The target, a bacterial toxin or possibly one domain of it: MSSRIIPYLQFMPKRYSFNSMYTFEYDLNKSQINLDKHDIDFEEAKLLWNDPDLIEIPANTSDESRFVIIAFHNGKHWSAVITYRDINIRIISVRRSRKNEVKFYESF

The starting design, a 69-residue minibinder: MTKKELFAEVRKVLRQTFKKTNEFEDAGNEKKADFFYALMQTLVAVVKAGASKEEIKKLLKIIKEELKQ

Predicted complex (target, then binder):
């Protein structure tokens, strides 16, 4: 097999996508604020779900539907706060993971 | 089982099938990777189509058995 084919494959999109199967919801203004503050908007945050090692932690709040997602994307760990509506995902916020969140992610 | 509990189980199984898809892809087993990816797609489609709790439970049972591979 020619080595010329292998370098081309490095630039192809992933064959399998998880995020394309969910419906995501979010507030457009909050997404823009998140981009300005944390250098990621909620459209890009959808790509966190393509990390097969994504972990989800129930939030320690009175709202049992709220979760923290920790995932690896573009060489960095990101933490997202979300809620579920059936299988649909509402993104509330996204930021770089803190050191303890990265350690937790890596312990799996 | 409540609707909320059922959908939590659906989400768990979706993550498990995606992880299995990637494990077989990484192992070079394209046919099994495609199989688990199709199971994941089917579960999502069935849920979005408004299938009953009992229909979803039956599909979950089938997928969980396949995940034992």
């Amino acid at each position: 097999m020619s080595s010329r084919i292998i370098p081309y494959l490095q630039f192809m999109p992933k064959r399998y996508s998880f995020n394309s199967m969910y419906t995501f919801e979010y507030d457009l203004n909050k997404s823009q604020i998140n981009l300005d503050k944390h250098d990621i908007d909620f459209e890009e945050a959808k790509l966190l779900w393509n990390d097969p090692d994504l972990i989800e932690i129930p939030a320690n709040t009175s709202d049992e539907s709220r979760f923290v997602i920790i995932a690896f994307h573009n060489g960095k760990h990101w933490s997202a706060v979300i809620t579920y509506r059936d299988i649909n995902i509402r993104i509330i916020s996204v930021r770089r993971s803190r050191k303890n969140e990265v350690k937790f992610y890596e312990s799996f | 089982m409540t609707k909320k509990e059922l959908f939590a189980e659906v989400r768990k199984v979706l993550r498990q099938t995606f992880k299995k898809t990637n494990e077989f892809e990484d192992a070079g087993n394209e046919k099994k990777a495609d199989f688990f990816y199709a199971l994941m797609q089917t579960l999502v489609a069935v849920v979005k189509a408004g299938a009953s709790k009992e229909e979803i439970k039956k599909l979950l049972k089938i997928i969980k058995e396949e995940l034992k591979q």

The site took in the toxin's stretch from Arg15 to Thr23, a second from Trp49 to Glu56, and a patch formed by Tyr84, Asp86 and Ile87. The binder faced it with its first two helices. Every structure and outcome here was predicted by computer, and none was measured.

## Design 1: positions 11 and 15

On the binder's first helix, the edits were arginine 11 to valine and arginine 15 to isoleucine. Arg11 had touched the toxin's Tyr84 and hydrogen-bonded to its Asp86 backbone. Arg15 had met the toxin's Phe18 and Leu54 and bonded to its backbone at Trp49 and Asp51.

The design ranked far lower than the start, and no reliable binding position emerged. Short, nonpolar side chains presumably could not replace the arginines' reach and hydrogen bonds, though either edit could have been responsible.

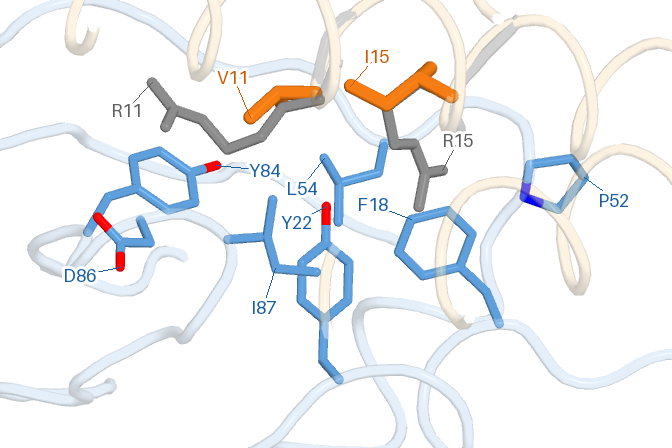
Arginine 11 to valine and arginine 15 to isoleucine, overlaid on the earlier pose, with old side chains gray, new ones orange, and toxin residues including Leu54 and Tyr84 blue. Only one of the repeated predictions is pictured each time, with dashes for its possible hydrogen bonds; the discussion ignores those that don't recur across predictions.

## Design 2: position 18

The edit was phenylalanine 18 to histidine. This first-helix ring had rested against the toxin's Tyr16, Ser17, Phe18, Asn50 and Pro52.

It ranked higher and became the running best. His18 stayed against the toxin's Phe18, Asn50 and Pro52 and added a hydrogen bond to the Asn50 backbone. A smaller ring with polar nitrogens probably suited this partly polar spot, although neighbouring contacts also rearranged.

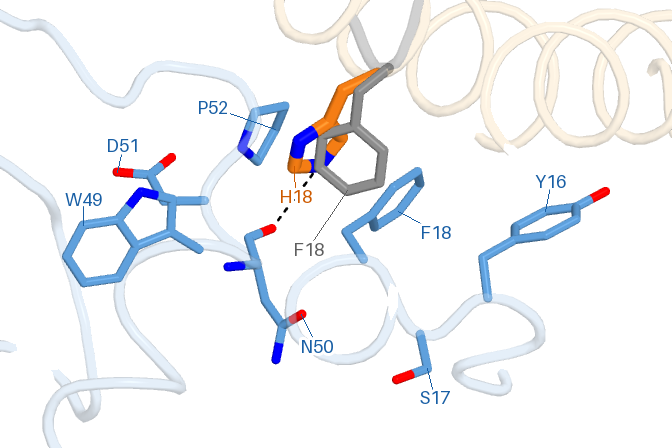
Phenylalanine 18 to histidine, beside toxin Phe18, Asn50 and Pro52.

## Design 3: position 30

On the second helix, glutamate 30 to aspartate shortened a side chain that had formed a salt bridge with the toxin's Arg15.

The rank was about the same, so design 2 stayed. Asp30 touched that arginine without the bridge, suggesting the bridge mattered little.

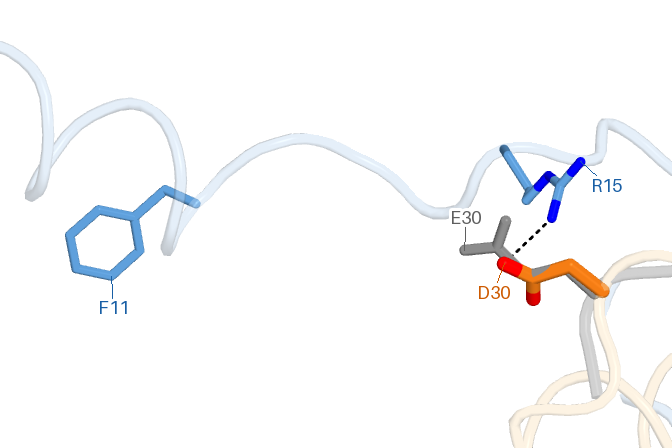
Glutamate 30 to aspartate, near toxin Phe11 and Arg15.

## Design 4: positions 14, 18 and 28

This design combined leucine 14 to methionine, histidine 18 to asparagine and glycine 28 to isoleucine. Leu14 had grazed the toxin's Tyr22, His18 had held its Phe18, Asn50 and Pro52, and Gly28, in a binder loop, had no lasting partner.

It ranked far lower. Met14 settled against the toxin's Tyr22 and Ile28 stayed clear of the interface, while Asn18 kept only the toxin's Phe18. Losing the histidine's contacts was a plausible cause, but the edits were not separated.

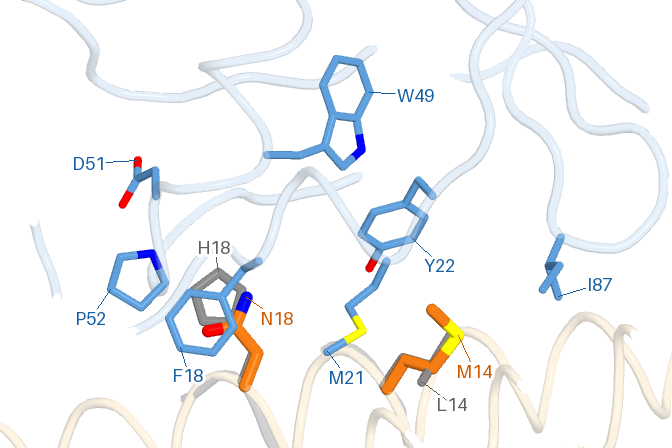
Histidine 18 to asparagine and leucine 14 to methionine, with toxin Phe18, Tyr22 and Pro52.

## Design 5: positions 7, 25 and 37

The edits were phenylalanine 7 to tyrosine, glutamate 25 to glutamine and tyrosine 37 to phenylalanine. From the first helix, Phe7 had touched the toxin's Asp86 and Glu25 its Tyr16. From the second, Tyr37 had lain against the toxin's Tyr16, Ser17, Phe18 and Met21, hydrogen-bonding to the Ser17 backbone.

The design ranked about level and was set aside. Tyr7 also reached the toxin's Ile87, and Gln25 bonded to its Lys14 backbone. Phe37 kept the ring contacts, so the lost hydroxyl may have been dispensable or offset by these gains.

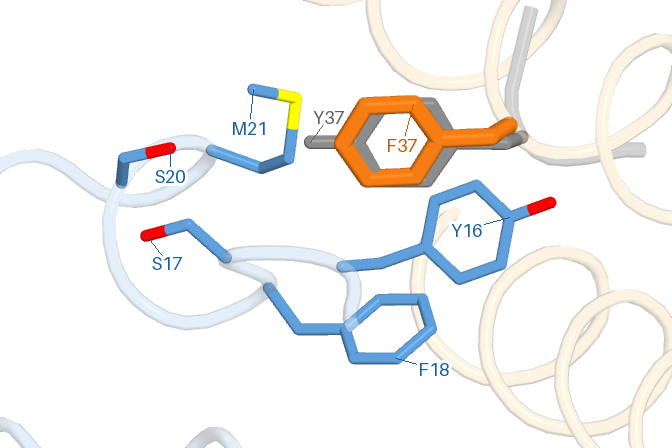
Tyrosine 37 to phenylalanine, against toxin Tyr16, Ser17, Phe18 and Met21.

## Design 6: position 30

Glutamate 30 to methionine removed a charge that had paired with the toxin's Arg15.

The rank hardly moved, leaving design 2 in place. Met30 lay against the toxin's Arg15 and Tyr16, another hint that this position did not need a salt bridge.

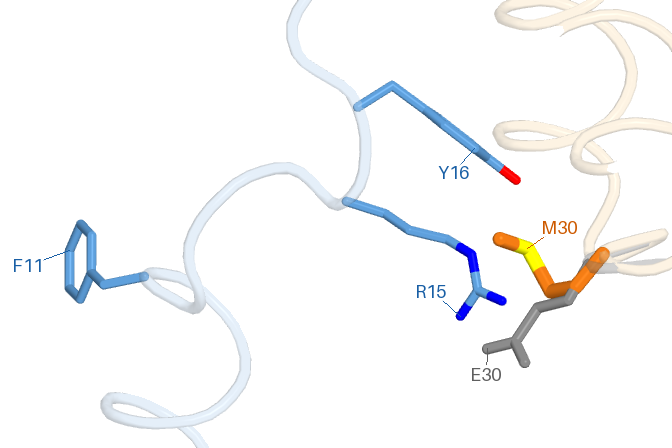
Glutamate 30 to methionine, beside toxin Arg15 and Tyr16.

## Design 7: positions 18 and 37

Histidine 18 to tryptophan came with tyrosine 37 to phenylalanine. Both old rings had touched the toxin's Phe18, with His18 bonding to its Asn50 backbone and Tyr37 to its Ser17 backbone.

The pair ranked far lower. Trp18 retained the histidine's contacts, hydrogen bond included, but Phe37 lost the toxin's Ser17 and Phe18, and the binder's Thr21 also left that phenylalanine. Since design 5 had tolerated Phe37, the bulky tryptophan may have displaced its neighbours.

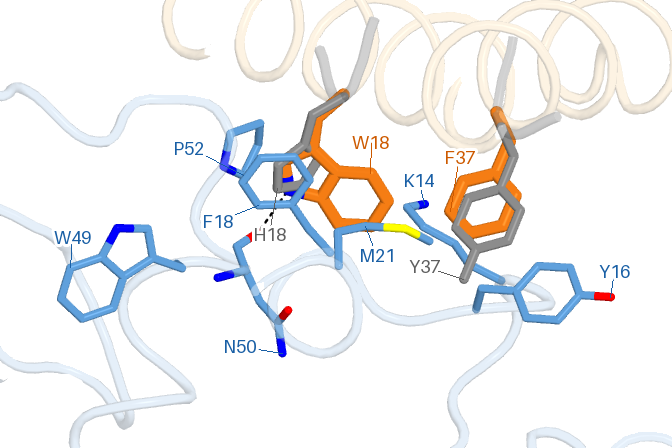
Histidine 18 to tryptophan and tyrosine 37 to phenylalanine, around toxin Tyr16, Phe18 and Asn50.

## Design 8: position 7

Phenylalanine 7 to arginine put a positive charge where a ring had leaned on the toxin's Asp86.

This ranked far lower, and the binder could not be placed with any certainty. Despite the nearby acid, the position seemed to need nonpolar surface more than an opposite charge.

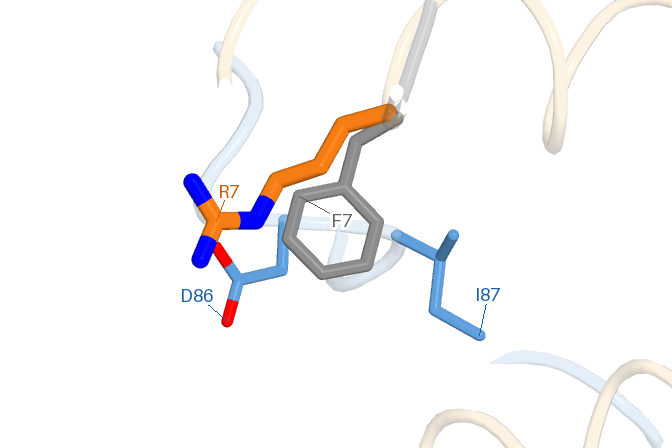
Phenylalanine 7 to arginine, overlaid on the earlier pose near toxin Asp86 and Ile87.

## Design 9: positions 7 and 33

Phenylalanine 7 to alanine and alanine 33 to glycine trimmed residues that had touched the toxin's Asp86 and Tyr16, respectively.

The design ranked lower. Ala7 still met the toxin's Asp86, but Gly33 only brushed its Tyr16. Reduced nonpolar surface at either position could explain the drop, as could glycine loosening the second helix.

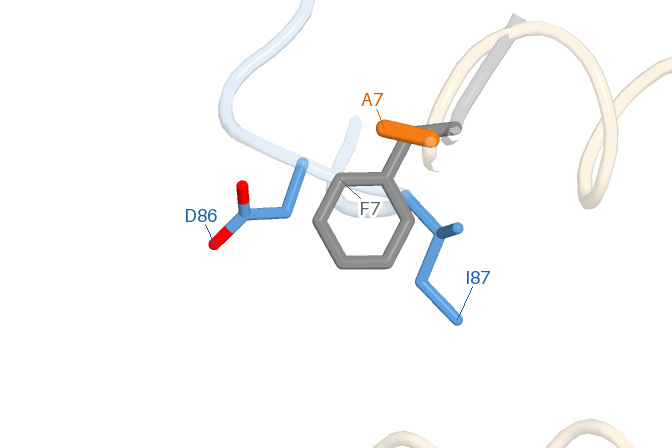
Phenylalanine 7 to alanine, next to toxin Asp86 and Ile87.

## Design 10: positions 26 and 30

The edits were aspartate 26 to glutamate and glutamate 30 to threonine. Asp26, on the first helix, had made no consistent contact, while Glu30 had paired with the toxin's Arg15.

Ranking higher, this replaced design 2 as the running best. Glu26 found no regular partner either, and Thr30 only skimmed the toxin's Tyr16. The contacts did not explain the gain.

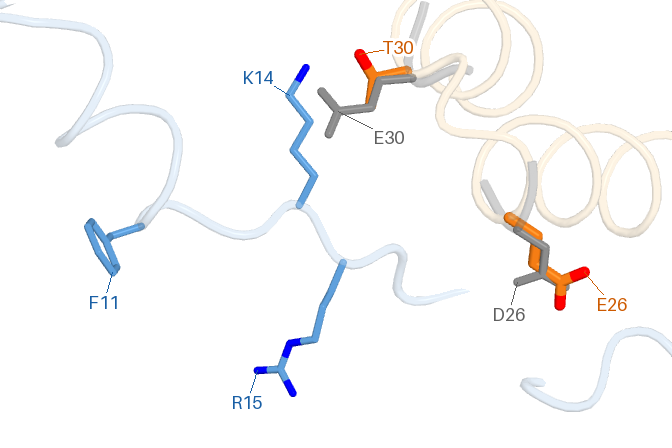
Aspartate 26 to glutamate and glutamate 30 to threonine, near toxin Lys14 and Arg15.

## Design 11: positions 11 and 44

Arginine 11 to lysine was paired with valine 44 to tyrosine. Arg11 had engaged the toxin's Tyr84 and Asp86 backbone, and Val44, on the second helix, its Met21.

The result ranked about even with design 10, which stayed. Lys11 kept the toxin's Tyr84 and formed a salt bridge with its Glu56. Tyr44 spread across the toxin's Met21, Tyr22 and Ile87 and bonded to its Thr23 backbone. Losses at the toxin's Asp86 and Ser17 may have cancelled these gains.

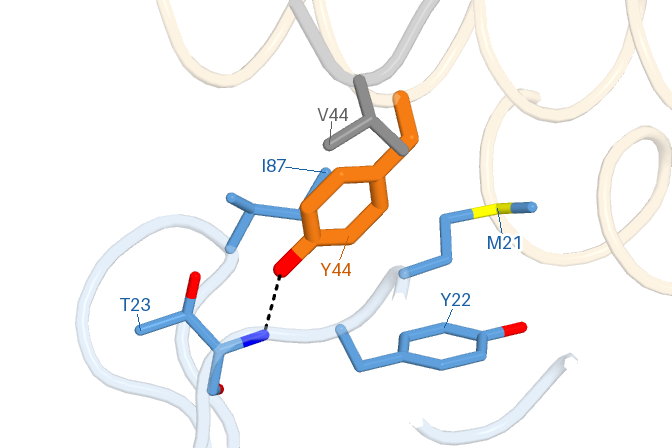
Valine 44 to tyrosine, among toxin Met21, Tyr22, Thr23 and Ile87.

## Design 12: positions 7, 37 and 44

This design combined phenylalanine 7 to leucine, tyrosine 37 to phenylalanine and valine 44 to methionine. Phe7 had touched the toxin's Asp86, Tyr37 its Tyr16, Ser17, Phe18 and Met21, and Val44 that same methionine.

It ranked higher, and all three edits were carried forward. Leu7 kept the toxin's Asp86, Phe37 gave up only its Ser17, and Met44 moved over to its Tyr22 and Ile87. The binder's Met40 also reached that tyrosine. Fuller hydrophobic coverage may have helped, though no edit could be credited alone.

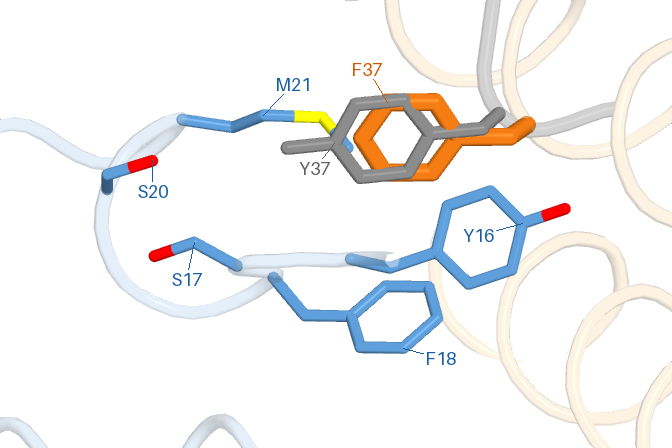
Tyrosine 37 to phenylalanine, facing toxin Tyr16, Phe18 and Met21.

## Design 13: positions 7 and 33

Leucine 7 to glutamine and alanine 33 to serine introduced polar groups where the binder had met the toxin's Asp86 and Tyr16.

The design ranked far lower than the running best. Gln7 scarcely reached the toxin's Asp86, and Ser33 hydrogen-bonded to its Arg15. The binder shifted, and His18 lost its bond to the toxin's Asn50. One or both nonpolar contacts had probably helped keep the helices seated.

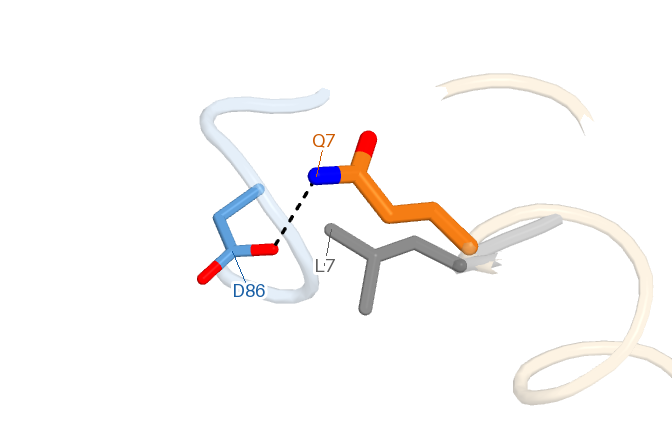
Leucine 7 to glutamine near toxin Asp86, with the old binder overlaid on the new pose.

## Design 14: positions 21 and 33

The edits were threonine 21 to methionine and alanine 33 to phenylalanine. Both old residues had touched the toxin's Tyr16, and Thr21, on the first helix, also met its Phe18.

This one ranked lower. The binder's Met21 kept only the toxin's Phe18, Phe33 turned to the toxin's Arg15, and the binder's Asp34 lost a backbone hydrogen bond with the toxin's Tyr16. There may have been too little room around that tyrosine for both larger side chains.

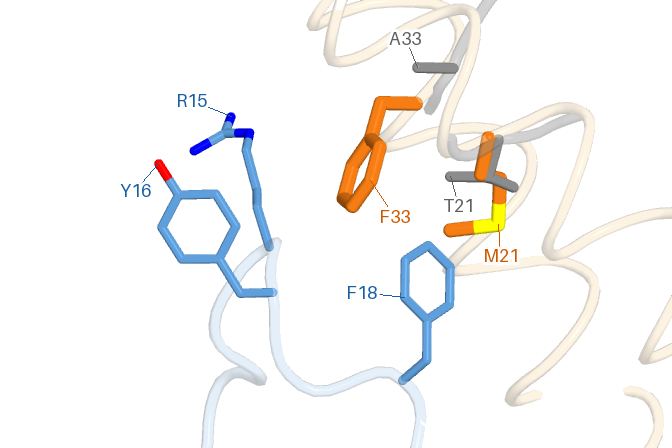
Threonine 21 to methionine and alanine 33 to phenylalanine, around toxin Arg15, Tyr16 and Phe18.

## Design 15: positions 21 and 22

Threonine 21 to valine and asparagine 22 to leucine made two first-helix neighbours nonpolar. Thr21 had contacted the toxin's Tyr16 and Phe18, and Asn22 its Pro52.

Together they ranked far lower. The binder moved, with Val21 against the toxin's Tyr16 and Met21, and Leu22 against its Asn50 and Pro52. His18 lost the toxin's Phe18 and Asn50, suggesting that the new contacts came at the histidine's expense.

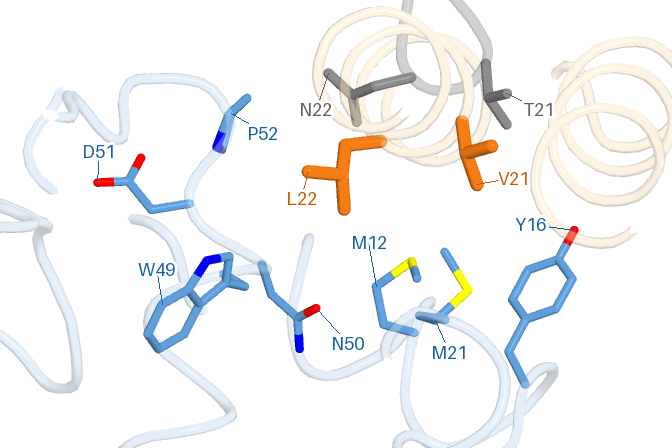
Threonine 21 to valine and asparagine 22 to leucine, with toxin Tyr16, Met21, Asn50 and Pro52.

## Design 16: position 33

Alanine 33 to leucine enlarged a side chain that had sat against the toxin's Tyr16.

The rank was essentially unchanged, and the edit was not kept. Leu33 touched the toxin's Arg15 and Tyr16, while the binder's Thr21 lost that tyrosine, perhaps an even trade.

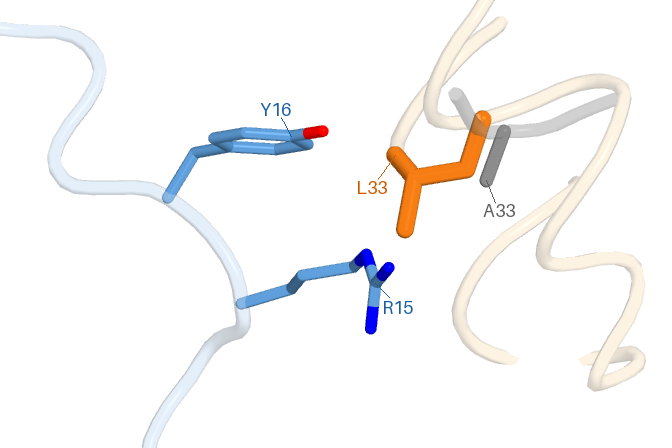
Alanine 33 to leucine, beside toxin Arg15 and Tyr16.

## What the predictions favored

Design 12 was the overall best and ranked far higher than the start. It carried Leu7, His18, Glu26, Thr30, Phe37 and Met44, and its interface was predicted with confidence.

Its sequence: MTKKELLAEVRKVLRQTHKKTNEFEEAGNTKKADFFFALMQTLMAVVKAGASKEEIKKLLKIIKEELKQ

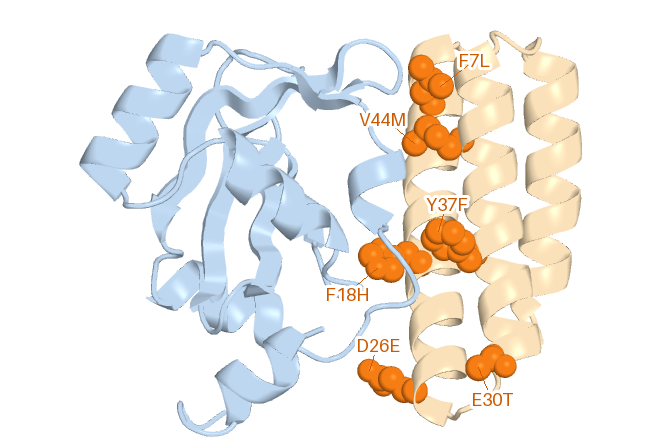
The final complex, with the toxin pale blue, the binder pale orange, and side chains that differ from the start as orange spheres.

On the binder's first helix, the predictions favored histidine at 18, a compact ring that bonded to the toxin's Asn50 backbone and the only gain traced to a single edit. They favored a sizeable, largely nonpolar residue at 7 and long, positive side chains at 11 and 15, which ended up facing the toxin's Tyr84 and Glu56. Small, polar Thr21 and Asn22 were best left in place.

On the second helix, the favored surface was hydrophobic: Phe37, Met40 and Met44 together covered the toxin's Tyr16, Phe18, Met21, Tyr22 and Ile87. Alanine or leucine suited position 33, and position 30 needed no charge. The binder's Lys19 and Asp34 formed salt bridges with the toxin's Asp53 and Arg15, though they, like Met40, were never varied.

The clearest thing to avoid was arginine at binder position 7. With less certainty, because the edits came in groups, the predictions also disfavored alanine or glutamine at 7, asparagine or tryptophan at 18, glycine, serine or phenylalanine at 33, and nonpolar pairs at 11 and 15 or at 21 and 22.